Zinc uptake regulator nanobody: variant notes

The target is the zinc uptake regulator from an unclassified Candidatus Tokpelaia, possibly a single domain of it. Regulators of this family typically switch off zinc-uptake genes when zinc is plentiful.

Target sequence: MKLTSKQDSVLSLLLQEKKTLSAYTILERLRHQGFRAPLQVYRVLDKLIELGLVHRLESMNSFIACSYPQFENHTLIAFTICKHCENITEFHNKILNEELNKYMQTIHFQEEGTKLEIRGTCALCQKRQVIS

The binder is a nanobody of 121 residues, numbered sequentially along the chain rather than by an antibody scheme.

Starting design: QVQLQESGGGLVQPGGSLRLSCAASGRIVDVLASSWFRQAPGKEREFVATAYWIGGRTFYADSVQGRFTVSRDNAKNTVYLQMNSLKPEDTAVYYCAIRALLDDDTAKNYWGQGTQVTVSS

In silico complex, binder last:
Amino acid sequence: MKLTSKQDSVLSLLLQEKKTLSAYTILERLRHQGFRAPLQVYRVLDKLIELGLVHRLESMNSFIACSYPQFENHTLIAFTICKHCENITEFHNKILNEELNKYMQTIHFQEEGTKLEIRGTCALCQKRQVIS
Amino acid sequence: QVQLQESGGGLVQPGGSLRLSCAASGRIVDVLASSWFRQAPGKEREFVATAYWIGGRTFYADSVQGRFTVSRDNAKNTVYLQMNSLKPEDTAVYYCAIRALLDDDTAKNYWGQGTQVTVSS
């Protein structure tokens, strides 16, 4: 009924790391908790994604814990990804979501969900760009 | 069917403290995560805090970091928001939200009705 021990272990690892991890990295870190093969990790990740606790980042083929569960219906799931330090920030913007929905209506497209991955340079890495 | 009831709001002087409660009732197998949001008059609802009860991680908005703390009574489906060092800008209706695991192995989101917090000298 509650989360299984393996589900708890994977979610806890992702929350602790505060960054994306691949299924293979998760397997490596959790071998002592009864994980033997990548398929076991993928099964756990699939369930955690179904429960809305984990996101898959398609561009990185990796996984991250949600910053907070989706509490509003049909919200845009969006991430910034720093190409220098790989810091990842999940964000939710109601106005952006509404404008996207308006555009979908104008082209008569029935949207069933949207993920947005934005690559760029974070504020810290911009500051580190020292002028020589 | 799940119902949330917030309580603990009220009027408090700047620098004071309040503790908000969010009690969940209904067919809940577990509370997977809890969040607090607030909405001041004429403003959009904004995020305050989230806790994941599995893994024990919390997240706070910058405006409340170090002043607010989320906690849970493990023997009950009750979540708390401890608010210290309150400021007039903390005046808002505070909403509890949870992601609940249900007995059909699905998860759903639920919102409370809100409790008023007023910080005024």

Poses and outcomes alike were calculated from modelled interfaces; nothing here was measured in the laboratory.

In the starting pose, the nanobody sat across the target's first helix, its N-terminal residues and the loops around Leu53 and Ser67 to Phe71. From CDR1, Leu32 packed against the target's Leu3 and Leu53, and Ala33 against Pro69. In CDR2, Thr50 touched Tyr68, while Tyr52 reached Leu15, Leu53 and Cys66. In CDR3, Arg99 hydrogen-bonded to the backbone of Leu51, and Asp105 formed a salt bridge with Lys47. Framework residues Phe37 and Trp111 lay against Phe71, and Glu44 paired with Lys94.

1. This variant carried tryptophan in place of Thr50 in CDR2. It came out ahead in the prediction and became the working design. Thr50 had packed only on the target's Tyr68; Trp50 covered Ser67, Tyr68 and Pro69. The larger aromatic surface probably suited this loop, although Phe37 and Phe47 lost their contacts with Phe71 and Tyr68.

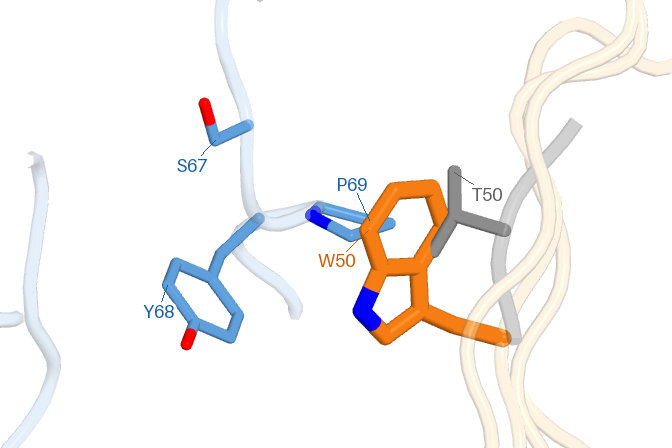
Tryptophan in place of Thr50, beside the target's Ser67, Tyr68 and Pro69; the old side chain is gray, the new one orange and the target blue. Only one of the repeated predictions is pictured each time, with dashes for its possible hydrogen bonds; the text counts only contacts that most of the models share.

2. Two replacements were made together: valine in place of Ser35 in CDR1 and valine in place of Ile98 in CDR3. The variant scored far below the working design, which stayed unchanged. Ser35 had packed on the target's Phe71, with Ile98 only at its edge. No reliable pose was predicted for the variant, so the contacts cannot explain the drop or divide it between the two.

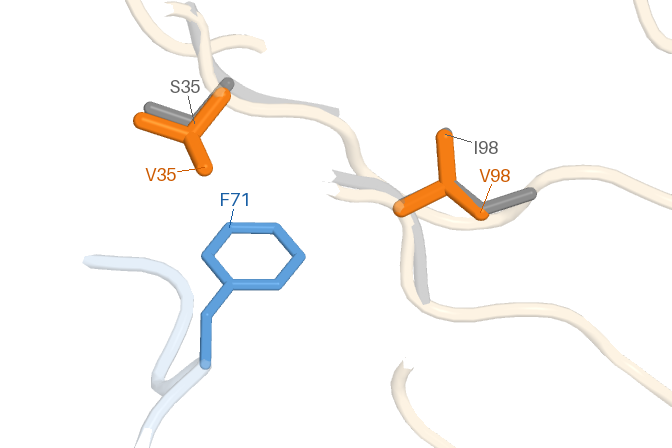
Valines in place of Ser35 and Ile98, laid onto the earlier design's pose, near the target's Phe71.

3. Here aspartate stood in place of Ser34 in CDR1. Predicted affinity decreased, and the replacement was dropped. Both side chains made only marginal contact with the target's Phe71, an aromatic neighbor that offers a negative charge little. Nearby, Arg99 exchanged its hydrogen bond to the backbone of Leu51 for one to Gln70, and Tyr52 lost one to the backbone of Tyr68.

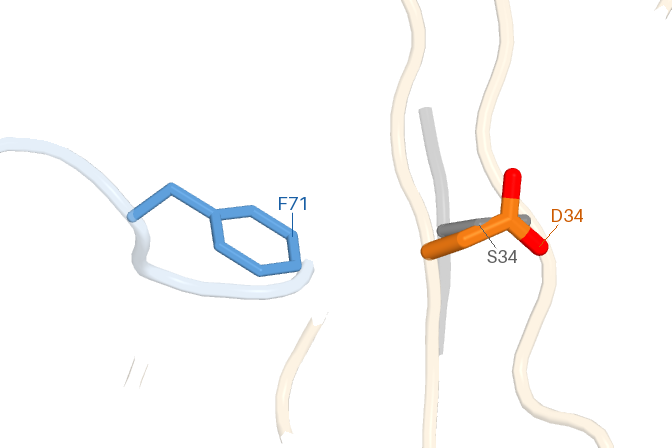
Aspartate in place of Ser34, near the target's Phe71.

4. The next variant combined threonine in place of Ile54 in CDR2 with aspartate in place of Asn109 in CDR3. It outperformed the working design in silico and replaced it. Ile54 had packed on the target's Leu11, whereas Thr54 made light contact with Leu3, Asp8 and Leu11. Asp109 kept the packing on Phe71 but lost Asn109's hydrogen bond to the backbone of Gln70. The whole pose shifted, bringing Leu32 onto Leu3 and Leu51; that may have helped, but the two replacements cannot be credited separately.

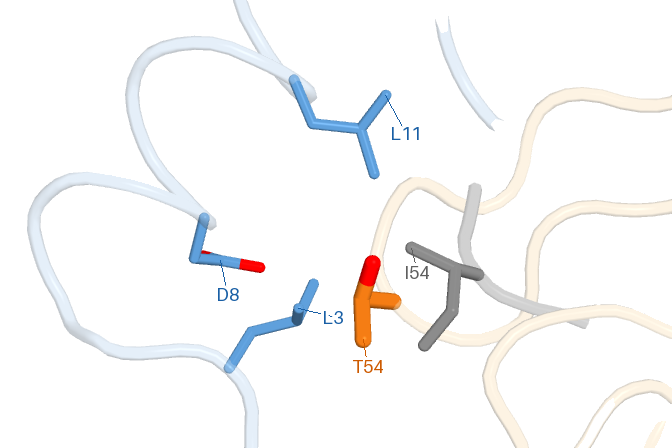
Threonine in place of Ile54, beside the target's Leu3, Asp8 and Leu11.

5. Glycine in place of Ser35 in CDR1 was paired with valine in place of Phe59 in CDR2. The variant underperformed badly in silico, leaving the working design as it was. Ser35 had only grazed the target's Pro69 and Phe71, and Gly35 made no lasting contact. Phe59 had packed on Leu15 and Ser67; the smaller Val59 kept only Ser67. Lost hydrophobic surface is a likely factor, though the pair was not separated.

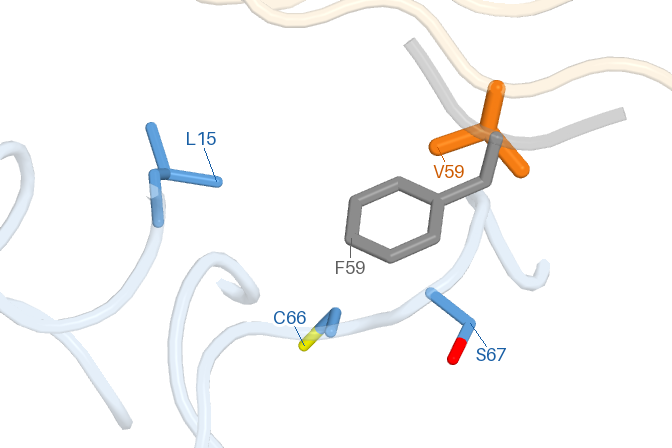
Valine in place of Phe59, near the target's Leu15, Cys66 and Ser67.

6. Leucine took the place of Ala33 in CDR1. This variant fell far behind in the prediction and was not kept. Ala33 had no lasting contact in the working design, while Leu33 packed on the target's Leu53, Pro69 and Phe71. In exchange, framework residues Phe37 and Phe47 both lost Pro69. The bulkier side chain probably displaced better-placed aromatic packing.

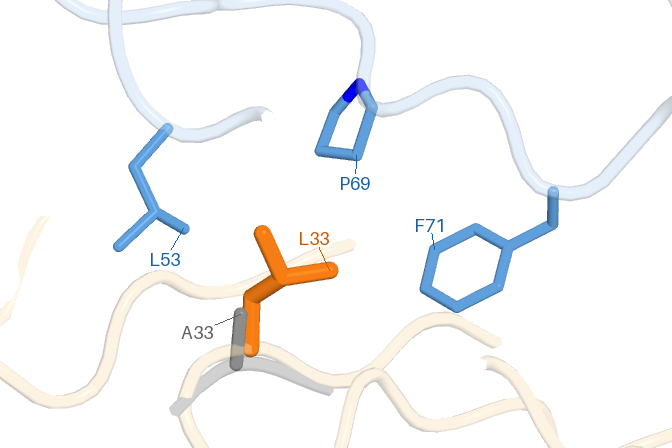
Leucine in place of Ala33, beside the target's Leu53, Pro69 and Phe71.

7. Two CDR3 residues changed together, with serine in place of Arg99 and methionine in place of Asp109. Predicted affinity decreased sharply, so neither was carried forward. Arg99 had hydrogen-bonded to the backbone of the target's Gly52 and Gln70, and Asp109 had packed on Phe71. Serine is too short to replace arginine's reach, a plausible part of the loss, but the variant had no dependable pose and the two effects remain entangled.

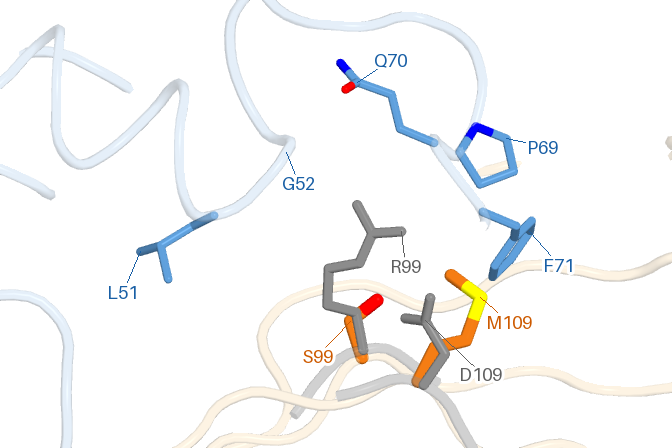
Serine in place of Arg99 and methionine in place of Asp109, laid onto the earlier design's pose, near the target's Leu51, Gly52, Pro69, Gln70 and Phe71.

8. Threonine was placed at Trp50 in CDR2, restoring the starting residue. The variant scored below the working design, which kept its tryptophan. Trp50 had packed on the target's Ser67, Tyr68 and Pro69 and hydrogen-bonded to the backbone of Cys66; Thr50 retained only Pro69. Leu32 also lost Leu3 and Leu53. A new salt bridge from Arg45 to Glu72 did not make up the difference, which again suggests that aromatic bulk matters here.

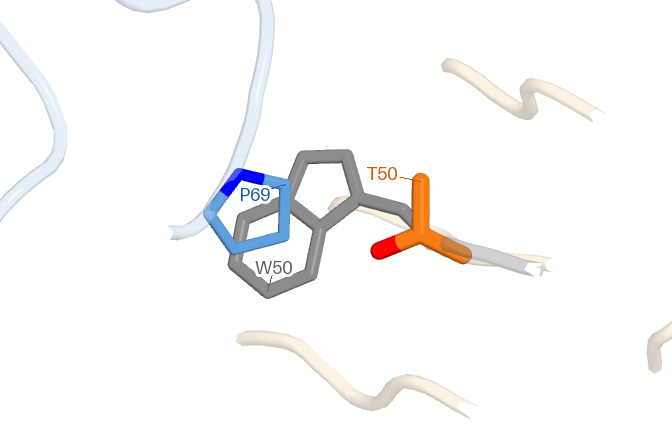
Threonine in place of Trp50, with the old binder laid onto the new pose, beside the target's Pro69.

9. Glycine in place of Asp30 in CDR1 was joined to threonine in place of Trp50. The variant came out behind in the prediction and was set aside. Asp30 had packed on the target's Met1 and Lys2 and hydrogen-bonded to the backbone of Lys2, all of which Gly30 lost. Thr50 touched only Tyr68. The smaller residue at 50 is a reasonable suspect, since it also scored lower alone; the part played by Gly30 was unclear.

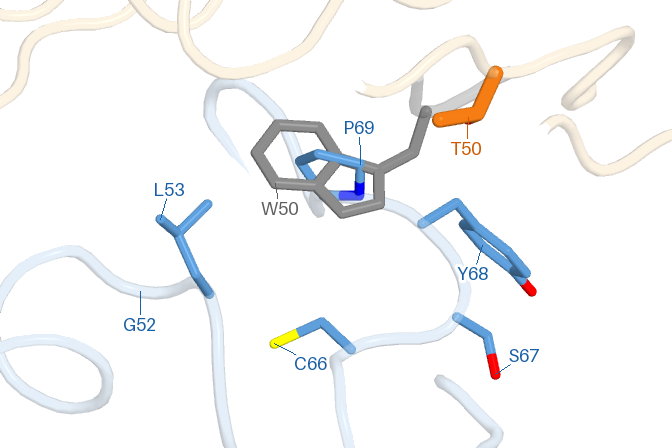
Threonine in place of Trp50, among the target's Gly52, Leu53, Cys66, Ser67, Tyr68 and Pro69.

10. This variant had phenylalanine in place of Leu32 in CDR1 and tyrosine in place of Asp105 in CDR3. It scored far below the working design, which was retained. Leu32 had packed on the target's Leu3, Leu51 and Leu53, and Asp105 had formed a salt bridge with Lys47. Tyrosine cannot supply that negative charge, but with no trustworthy pose, neither replacement can be singled out.

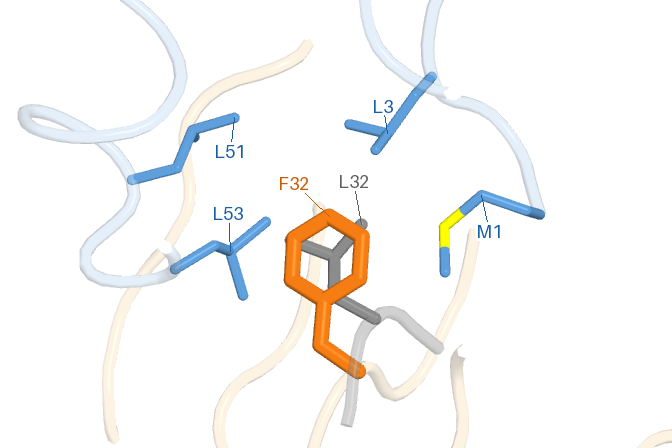
Phenylalanine in place of Leu32, near the target's Met1, Leu3, Leu51 and Leu53.

11. Glycine alone replaced Asp105 in CDR3. In silico the variant underperformed by a wide margin, and Asp105 stayed. Gly105 kept the backbone hydrogen bond to the target's Lys47 but not the salt bridge. Phe59 lost Leu15 and Leu101 lost Met1 as well. The missing charge pairing probably counted against it in this setting.

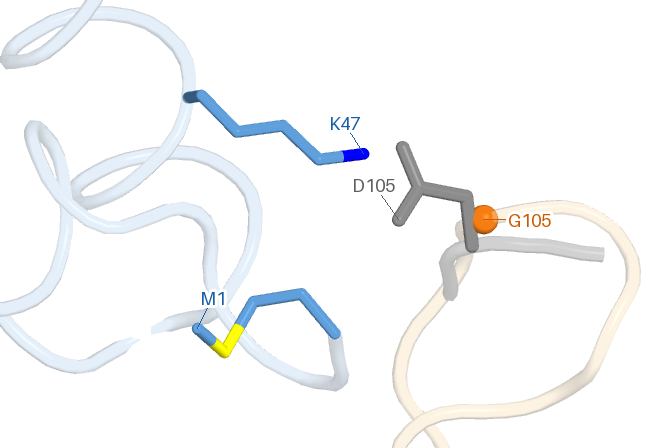
Glycine in place of Asp105, near the target's Met1 and Lys47.

12. Glycine in place of Asp105 was tried again, now with glycine in place of Asp30 in CDR1. Predicted affinity increased, and this variant became the working design. The salt bridge to the target's Lys47 was gone, though the backbone hydrogen bond remained, and Gly30 only skimmed Met1 and Lys2. Leu101 gained packing on Leu3, and Asp103 a hydrogen bond to the backbone of Met1. These gains may have compensated, but the contacts do not fully explain why the pair succeeded where Gly105 alone had not.

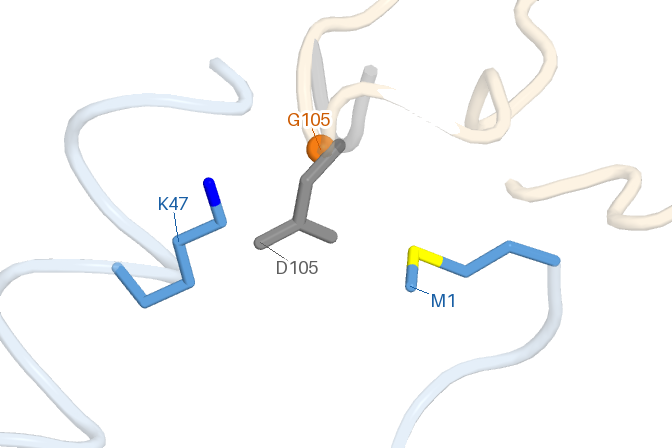
Glycine in place of Asp105, near the target's Met1 and Lys47, in the variant that also carries Gly30.

13. Leucine in place of Ala33 was revisited in this new setting. It again scored far below the working design and was left out. Leu33 packed on the target's Leu53 and Pro69, but Leu32 lost Leu53, and Phe37 and Phe47 lost Pro69. As before, added bulk seems to have cost its neighbors more than it gained.

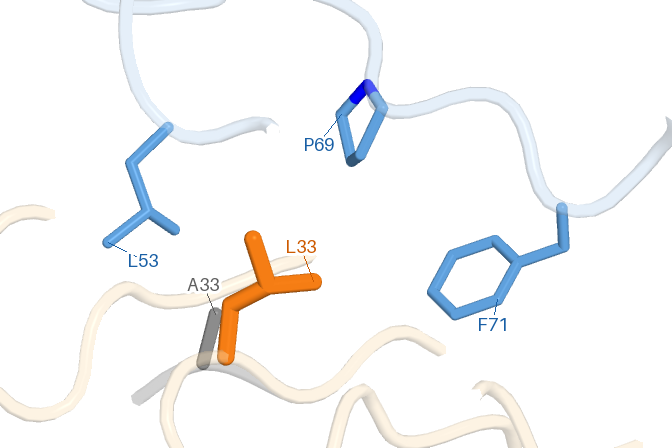
Leucine in place of Ala33, near the target's Leu53, Pro69 and Phe71.

14. Alanine stood in place of Gly55 in CDR2. The variant fell far behind in the prediction, and Gly55 was kept. Gly55 had no lasting contact with the target, and the variant had no reliable pose, so the contacts offer no explanation. Glycine's unusual backbone freedom may matter in this loop.

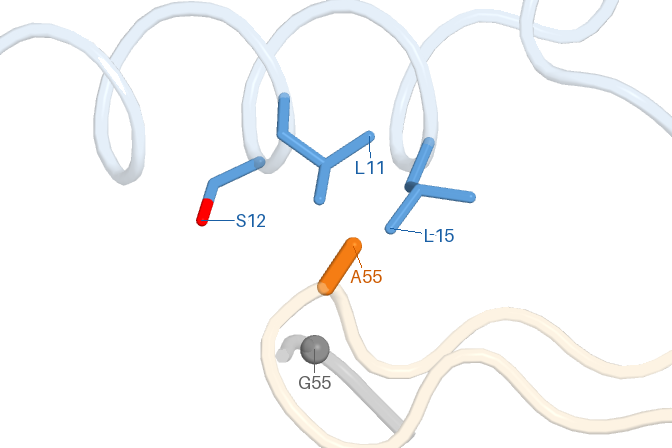
Alanine in place of Gly55, laid onto the earlier design's pose, near the target's Leu11, Ser12 and Leu15.

15. Tryptophan was put in place of Tyr52 in CDR2. Predicted affinity dropped heavily, and the working design kept its tyrosine. Tyr52 had packed on the target's Leu11, Leu15, Leu53 and Cys66, with hydrogen bonds to the backbone of Leu53 and Cys66. Trp52 left the two helix leucines for Ser67, Tyr68 and Pro69, and the pose shifted. The larger ring system probably fitted this spot poorly.

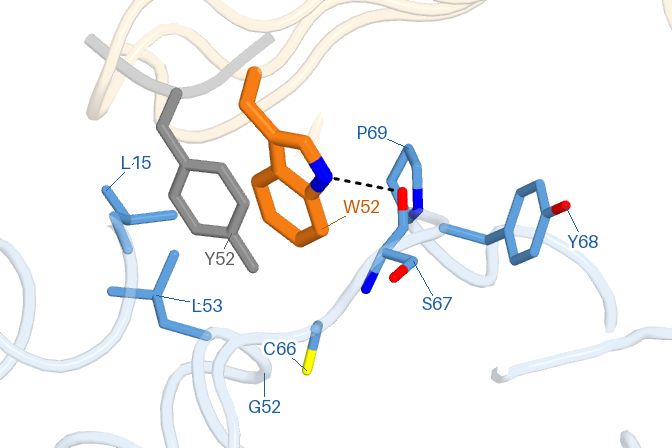
Tryptophan in place of Tyr52, among the target's Leu15, Gly52, Leu53, Cys66, Ser67, Tyr68 and Pro69.

The best design overall was the variant from paragraph 12, which scored far above the starting design. It carried Gly30, Trp50, Thr54, Gly105 and Asp109.

Final design: QVQLQESGGGLVQPGGSLRLSCAASGRIVGVLASSWFRQAPGKEREFVAWAYWTGGRTFYADSVQGRFTVSRDNAKNTVYLQMNSLKPEDTAVYYCAIRALLDDGTAKDYWGQGTQVTVSS

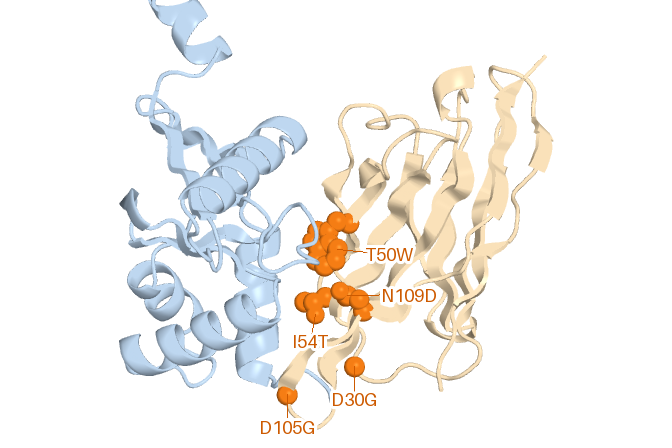
The whole final complex, with the target pale blue, the binder pale orange and the side chains that differ from the start shown as orange spheres.

What this target wants from a binder, as far as the predictions go, is a mostly hydrophobic and aromatic surface with a few well-placed polar contacts. They favored tryptophan at 50 over threonine, against the target's Ser67 to Pro69 loop, and tyrosine at 52 over tryptophan, between the first helix and Cys66. Phe37, Phe47 and Trp111 served the Pro69 and Phe71 patch, and a small residue at 33 left them room. Leu32 and Leu101 covered the leucines at 3 and 51, while Glu44 matched the positive charge of Lys94.

The predictions also favored keeping Gly55 and an uncharged Ser34. Phe59 and Arg99 looked worth keeping, but each was tested only alongside another replacement. Threonine at 54 and aspartate at 109 were accepted as a pair, so their separate merits are unknown. Position 105 depended on its surroundings: glycine there was predicted to be costly beside Asp30 but favorable beside Gly30. What to avoid, on this evidence, is bulk at 33, a shrunken side chain at 50 and a negative charge at 34.